Client: The target is an HTH cro/C1-type domain-containing protein from Gammaproteobacteria.

Target sequence: MTICKLCHSYSISILKVKDSFTYKGQEIEFEVEYSVCNSCQREFIDSQQIQKNDATILNAKKLADGLLSSEEIKKIRTNLDLTQEMASKVFGGGVNAFSKYESGKVAQSAAMDRLLRLADEFSFVFQWLMAFSGCTVKSEAYGNLELVACSELQQFQASVK

Starting minibinder: QPPVVIVQVPAPPDEDATLRELADLSDAFDDFDRDNYEVYFDISGSRTIYTANGRYLYVREGGKMRRLPLRNLRR

Co-folded model of the target and the binder:
Amino acid sequence: MTICKLCHSYSISILKVKDSFTYKGQEIEFEVEYSVCNSCQREFIDSQQIQKNDATILNAKKLADGLLSSEEIKKIRTNLDLTQEMASKVFGGGVNAFSKYESGKVAQSAAMDRLLRLADEFSFVFQWLMAFSGCTVKSEAYGNLELVACSELQQFQASVK
Amino acid sequence: QPPVVIVQVPAPPDEDATLRELADLSDAFDDFDRDNYEVYFDISGSRTIYTANGRYLYVREGGKMRRLPLRNLRR
Repeated sequence: MTICKLCHSYSISILKVKDSFTYKGQEIEFEVEYSVCNSCQREFIDSQQIQKNDATILNAKKLADGLLSSEEIKKIRTNLDLTQEMASKVFGGGVNAFSKYESGKVAQSAAMDRLLRLADEFSFVFQWLMAFSGCTVKSEAYGNLELVACSELQQFQASVK
Repeated sequence: QPPVVIVQVPAPPDEDATLRELADLSDAFDDFDRDNYEVYFDISGSRTIYTANGRYLYVREGGKMRRLPLRNLRR
């Protein structure tokens, strides 16, 4: 239960307001959250709201850059049955990378973004990354990597349709 | 929940002075303080309680919640 920092009232309203900024020549709109005490009428942003608002702003920038959102990265990782620690080993980026991507603290590079998309779309890409990284995952995609190694790797195309 | 610290600040003469004062006060808190306390700045006469996270000052300006880089306010 949120309490007013000054008067200790439990009567707090959570409000949202639209804000915007110009990013790479584009006006980006988003909503930020703040608190109002209904007793003393003071307005504030608590630490949890700061983190949420910062993540909202970063994900708006990611959208403008054509990057996966924090939620989309989390969905890809969990669909692949990876912990954040395993994902950092499989995809790189360092031990805390996926925690930072998914909490909205750091945007992934364009290269990491494309790698995540490829692994999500093509099981043999994920199998290759697992084998290369020495990680063990329960996956039928892992067996498919063995089937691709002889012929299809030589015919692999980067084109997207 | 980390303990809350409320810093009482006498009303500065204008908004630019307010922002500079808040930046100076925010710089008095190091990473240990930020890890262990939730710090707020109460400007006398203001409805808004201000806060910062070491890199940004969070203010309500012109009806919008703004995030201002502290490095742009430091001297």

Consultant: Every structure and binding outcome here is a prediction, with nothing measured.

Client: What does Y58W+R60K do to the binder?

Consultant: Predicted binding is weaker. On the binder's fourth strand, Tyr58 lies against the target's Ile50 and hydrogen-bonds to Asp54. Tryptophan keeps Ile50 and reaches Val32 and Ile45, but gives up Asp54. Lys60 preserves Arg60's salt bridge to target Glu43 while losing its hydrogen bond and packing with Tyr34. Either mutation could be responsible, and the starting design remains the incumbent.

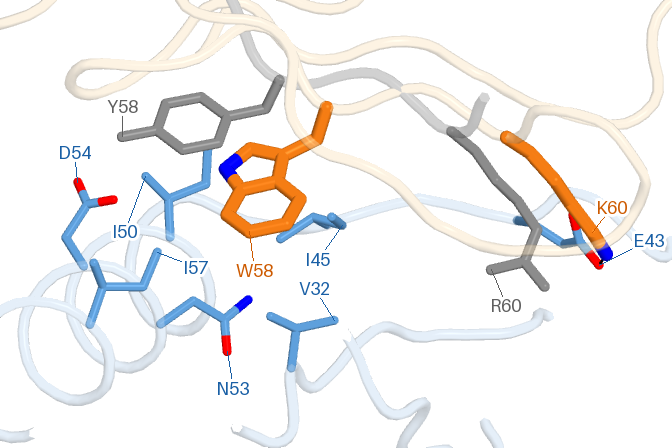
Y58W+R60K near target Glu43, Ile50 and Asp54, with old side chains gray, new ones orange and target residues blue. Dashes in these pictures mark polar contacts in a single prediction; the discussion ignores those that don't recur across predictions.

Client: How about I6E+Y58N+G63D?

Consultant: This mutant is far less likely to bind, by the model, and is dropped. It has no reliable pose, so only the old contacts offer clues. Binder Ile6 meets target Leu6, a greasy partner ill suited to glutamate, and Asn58 lacks the ring that covered target Ile50. Binder Gly63, in a loop, only grazed target Val17.

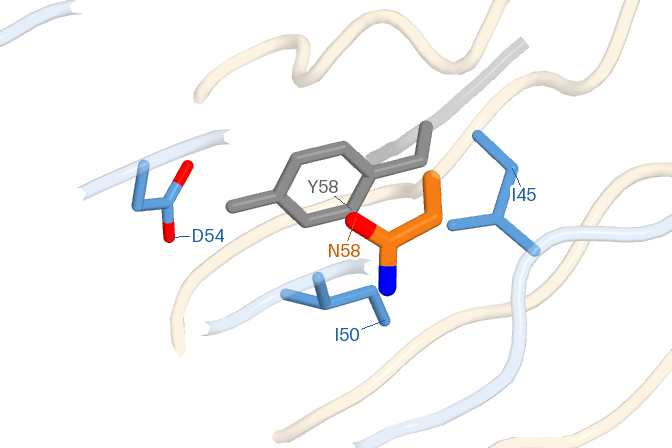
Y58N laid onto the incumbent's pose, near target Ile45, Ile50 and Asp54.

Client: And M65V alone?

Consultant: It outperforms in silico and becomes the incumbent. On the fifth strand, valine touches the same hydrophobic target residues as methionine: Val32, Tyr34 and Ile45. The contacts don't explain the gain, especially as binder Arg60 loses its salt bridge to Glu43. Perhaps valine helps by being less flexible and well suited to strands.

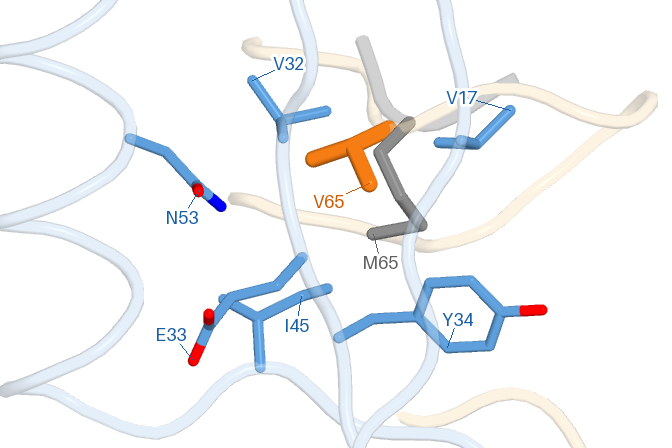
M65V beside target Val32, Tyr34 and Ile45.

Client: What happens with T51H+N53Y+K64R?

Consultant: The combination is expected to help, and all three mutations carry forward. On the third strand, His51 keeps threonine's hydrogen bond to the target's Ile45 backbone and its contact with Ile50, and adds Asp46 and Ser47. Where Asn53 merely brushed Ile50, Tyr53 rests against target Ser47 and Ile50 and hydrogen-bonds to Gln51. Arg64 retains lysine's salt bridge to target Asp19. Broader coverage of the target's helix is a plausible cause, though no single mutation can take the credit.

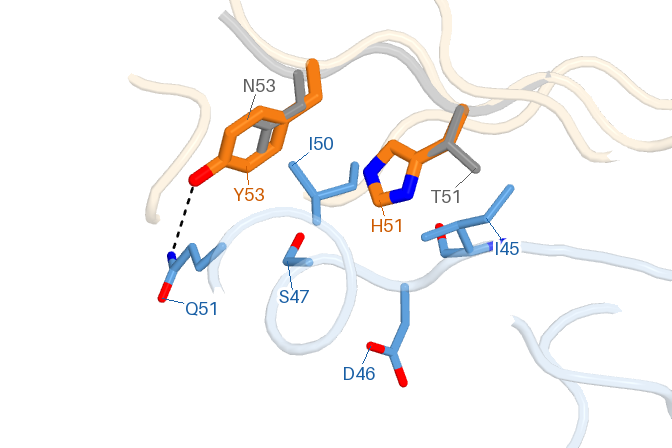
T51H+N53Y beside target Asp46, Ser47, Ile50 and Gln51.

Client: Where does Y58S+R60V land?

Consultant: It is inferior by the score, so the incumbent stays. Ser58 still touches target Ile50 but no longer reaches Asp54. Val60 contacts target Tyr34, Glu43 and Ile45, yet cannot make arginine's hydrogen bond to Tyr34. Both side chains shrink, probably leaving this surface less well covered.

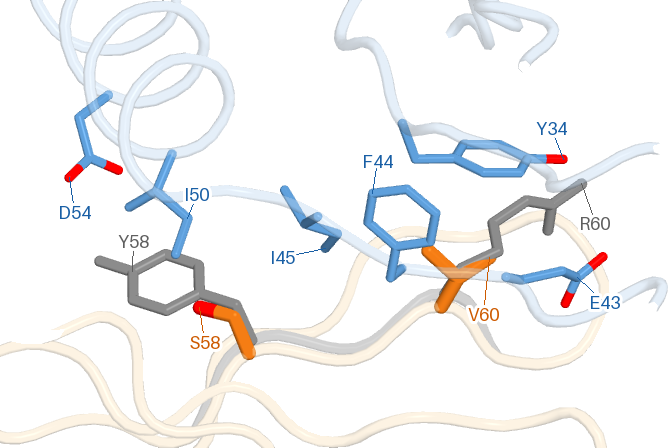
Y58S+R60V near target Tyr34, Glu43, Ile50 and Asp54.

Client: What about D27A+I49V?

Consultant: Predicted binding is stronger, making this the new incumbent. Binder position 27 is in a helix and has no lasting target contact either way, although alanine generally favors helices more than aspartate does. On the third strand, Val49 keeps isoleucine's contacts with target Leu6, Arg42 and Phe44, but loses those with Glu43, including a backbone hydrogen bond. The contacts leave the improvement unexplained.

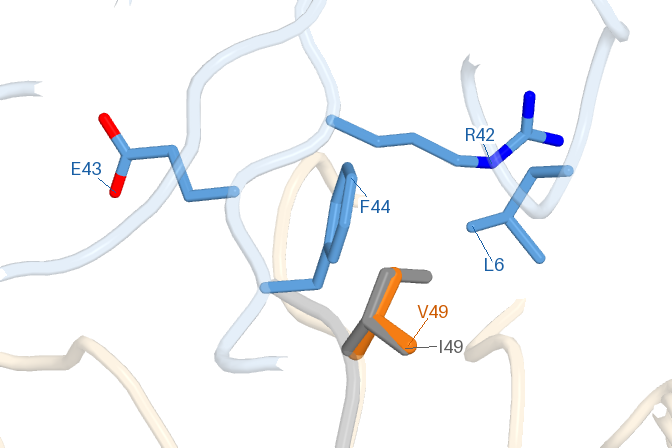
I49V among target Leu6, Arg42, Glu43 and Phe44.

Client: How does H51I+Y53E+V65I fare?

Consultant: It underperforms badly in silico and is set aside. Ile51 still touches target Asp46 and Ile50, but loses Ser47 and the hydrogen bond to Ile45's backbone. Glu53 trades tyrosine's hydrogen bond to target Gln51 for one to Ser47, and has no ring to lay over Ile50. Ile65 keeps valine's partners and adds target Val17. The losses at 51 and 53 look the likelier cause, but the mutations aren't separated.

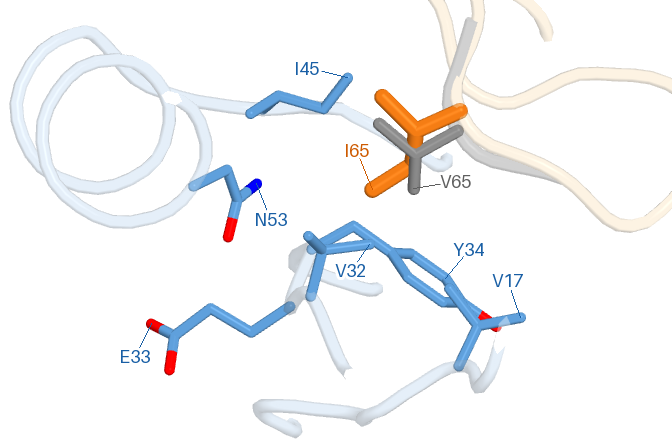
V65I near target Val17, Val32, Tyr34 and Ile45.

Client: And H51N by itself?

Consultant: That is expected to hurt, so His51 stays. Asparagine preserves the hydrogen bond to the target's Ile45 backbone and the Ile50 contact, but leaves Asp46 and Ser47. Elsewhere, binder Val49 regains the backbone bond to Glu43, while Tyr40 loses target Phe44. This suggests that histidine's ring contributes something beyond its hydrogen bond.

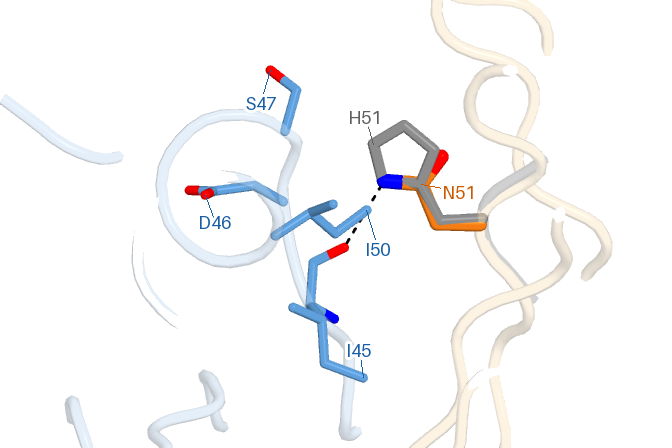
H51N beside target Ile45, Asp46, Ser47 and Ile50.

Client: What does Y40R+D42E give?

Consultant: Much weaker predicted binding, with no dependable pose, so neither mutation is kept. On the second strand, binder Tyr40 sits against target Lys5 and Phe44, while Asp42 touches Leu6 and forms a salt bridge with target Arg42. Arginine at 40 would put a positive charge beside Lys5. Glutamate keeps the charge at 42, but its extra length may fit poorly.

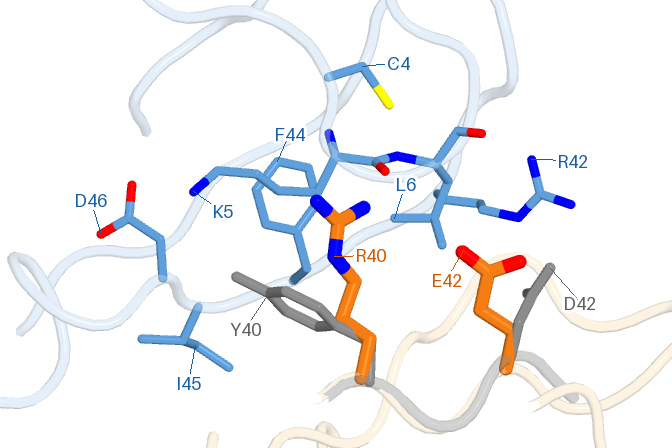
Y40R+D42E laid onto the incumbent's pose, near target Lys5, Leu6, Arg42 and Phe44.

Client: How about D42Y+V59A+R64H?

Consultant: It is far inferior by the score and is discarded. The model cannot place it with confidence. Tyrosine removes the binder's charge facing target Arg42, and histidine, usually neutral, is a poor substitute for arginine opposite target Asp19. Binder Val59 only skimmed target Ile45, though shrinking it might disturb the binder's own fold.

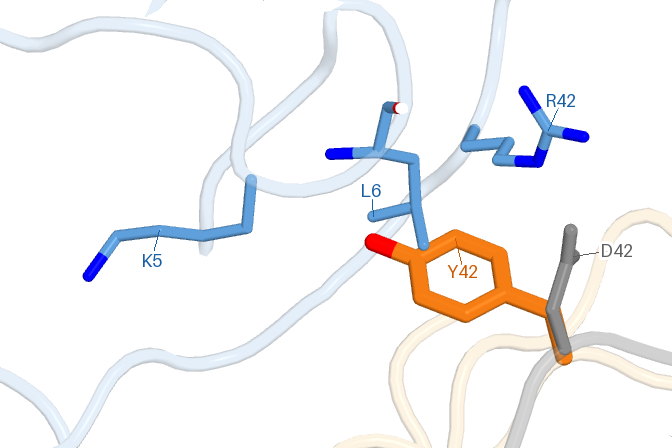
D42Y laid onto the incumbent's pose, near target Lys5, Leu6 and Arg42.

Client: What comes of V4Y+V59D+R64S?

Consultant: The mutant is much less likely to bind, by the model, and the incumbent stands. On the first strand, Tyr4 leans against target Lys5 and hydrogen-bonds to its backbone, where valine hardly made contact. But Ser64 loses the Asp19 salt bridge, and Asp59 loses the faint touch on target Ile45, putting a charge at a formerly hydrophobic strand position. The pose shifts, and binder Glu38, Tyr40 and Asp42 each lose contact with part of the target. A local gain can accompany a poorer overall fit.

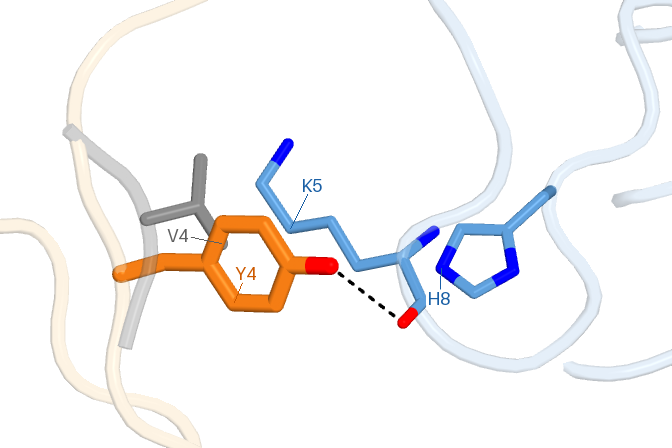
V4Y near target Lys5 and His8.

Client: And R64K?

Consultant: Predicted binding is essentially unchanged, and Arg64 is retained. Lysine makes the same salt bridge to target Asp19 and also lies against it, so either positive side chain seems adequate. That hints that the earlier gain from T51H+N53Y+K64R came from positions 51 and 53.

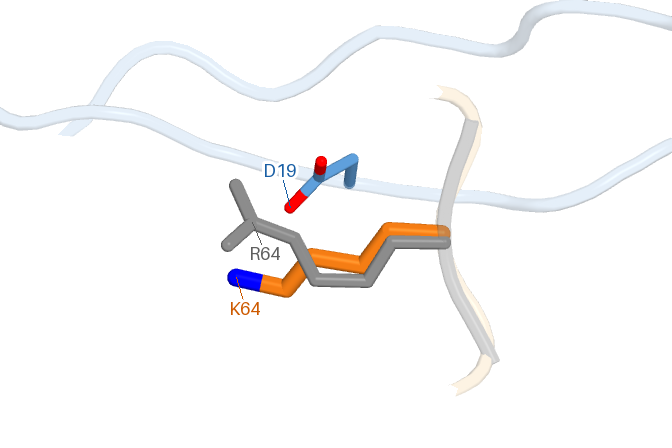
R64K beside target Asp19.

Client: What does D42P do?

Consultant: It is expected to hurt greatly, leaving no trustworthy pose, so Asp42 stays. Proline cannot form the salt bridge to target Arg42, and it lacks the backbone NH used in strand pairing. The damage could come from the lost charge, a distorted binder strand, or both.

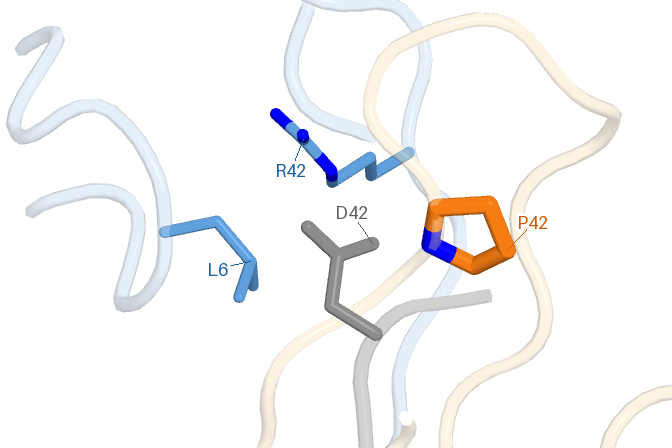
D42P laid onto the incumbent's pose, near target Leu6 and Arg42.

Client: How does V4T+Y58F compare?

Consultant: It is level by the score, and the incumbent holds. Thr4, like valine, only grazes target Lys5. Phe58 keeps Ile50 but loses target Asp54, and binder Arg67 loses its salt bridge to Asp54 too. Those polar links appear dispensable. A ring of this size may be what matters, which would fit the poorer mutants carrying tryptophan, asparagine or serine, though each had other mutations.

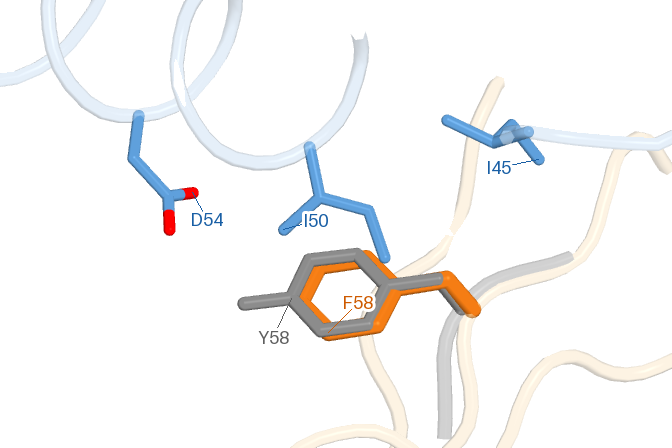
Y58F near target Ile45, Ile50 and Asp54.

Client: What about Y40R+R64F?

Consultant: It underperforms severely in silico, without a credible pose, and is not kept. Arg40 again replaces the ring that met target Lys5 and Phe44, and Phe64 cannot form a salt bridge with target Asp19. Both mutants containing Y40R fare very poorly, which casts suspicion on it without isolating it.

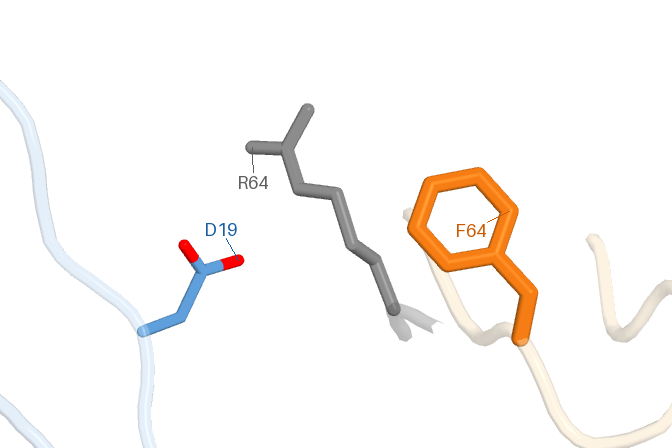
R64F laid onto the incumbent's pose, near target Asp19.

Client: And E38L+V65L?

Consultant: Predicted binding is far weaker, and the pose is too uncertain to interpret, so the incumbent remains. Binder Glu38, on the second strand, forms a salt bridge with target Lys5 and hydrogen-bonds to Ser47's side chain and backbone. Leucine can do none of that. Leu65 stays hydrophobic for target Val32, Tyr34 and Ile45, making E38L the likelier culprit, although leucine's shape could also matter.

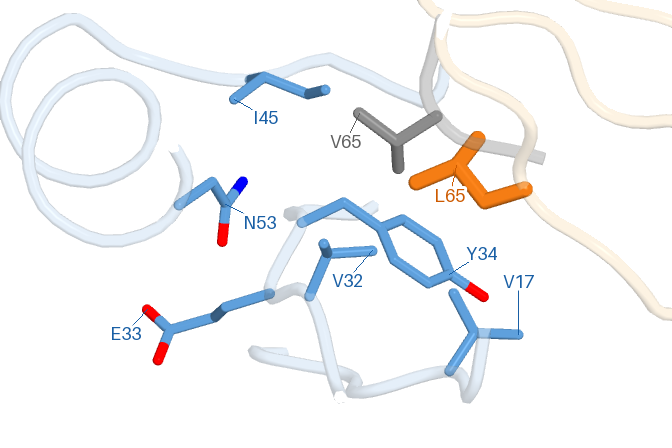
V65L laid onto the incumbent's pose, near target Val32, Tyr34 and Ile45.

Client: What is the effect of L22I+D24R?

Consultant: It performs about the same in silico and isn't adopted. Both positions lie in the binder's helix and make no sustained target contact before or after, which probably explains why even a charge reversal is tolerated.

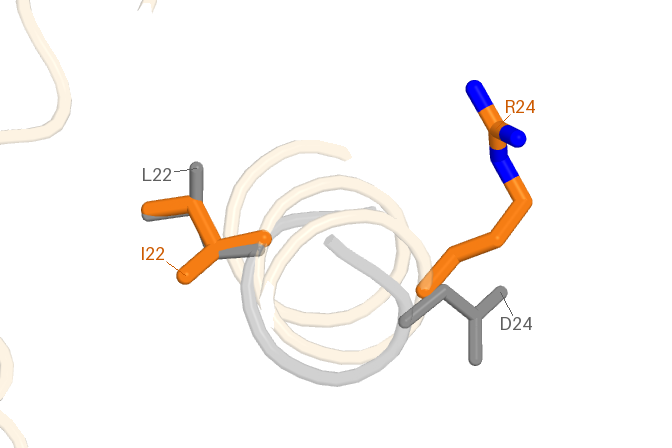
L22I+D24R, with no target residue close enough to be drawn.

Client: And D24R+V39I+Y58F?

Consultant: It is about as likely to bind, by the model, so the incumbent is unchanged. Binder positions 24 and 39 have no consistent target contact with either side chain. Phe58 again keeps target Ile50, while both it and binder Arg67 lose their links to Asp54. Binder Glu38 also comes near the like-charged target Asp46, with no evident net cost.

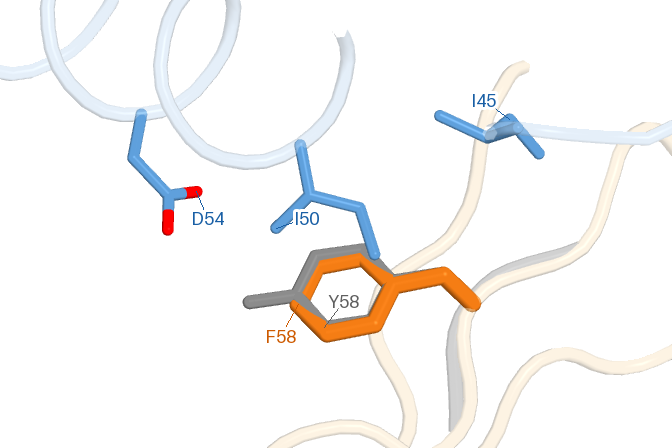
Y58F beside target Ile45, Ile50 and Asp54.

Client: Which design is best overall?

Consultant: The incumbent carrying D27A+I49V+T51H+N53Y+K64R+M65V. It is far superior to the start by the score, and its interface is predicted with confidence.

Final sequence: QPPVVIVQVPAPPDEDATLRELADLSAAFDDFDRDNYEVYFDISGSRTVYHAYGRYLYVREGGRVRRLPLRNLRR

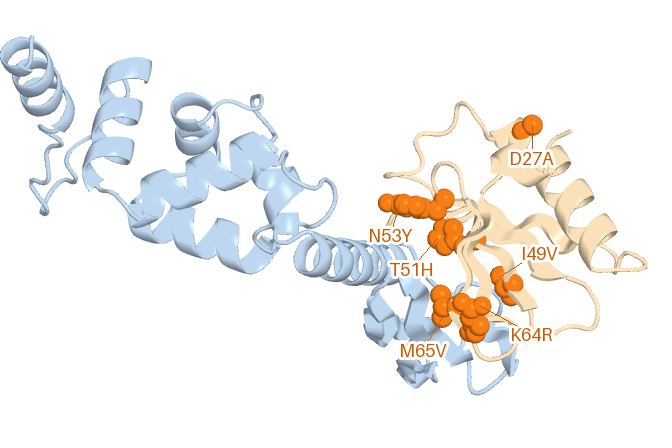
The final complex, with the target pale blue, the binder pale orange and side chains that differ from the start as orange spheres.

Client: What does this target want from a binder?

Consultant: The predictions favor a strand surface combining hydrophobic cover with well-placed charges. Binder Ile6 and Val49 meet target Leu6, Tyr40 meets Lys5 and Phe44, and a compact Val65 meets Val32, Tyr34 and Ile45. Around target Ile50, they favor rings: histidine at 51, tyrosine at 53, and tyrosine or phenylalanine at 58.

They also favor binder Glu38 facing target Lys5 and Ser47, Asp42 facing Arg42, Arg60 reaching Tyr34, and arginine or lysine at 64 facing Asp19. Binder Arg47 adds backbone pairing and a salt bridge with target Glu43, though it is never varied.

The clearest things to avoid are proline at binder position 42 and asparagine at 51. Less certainly, since the evidence comes from combined mutations, the predictions argue against removing those paired charges, putting arginine at 40, placing acids at 6 or 59, or shrinking the rings at 53 and 58.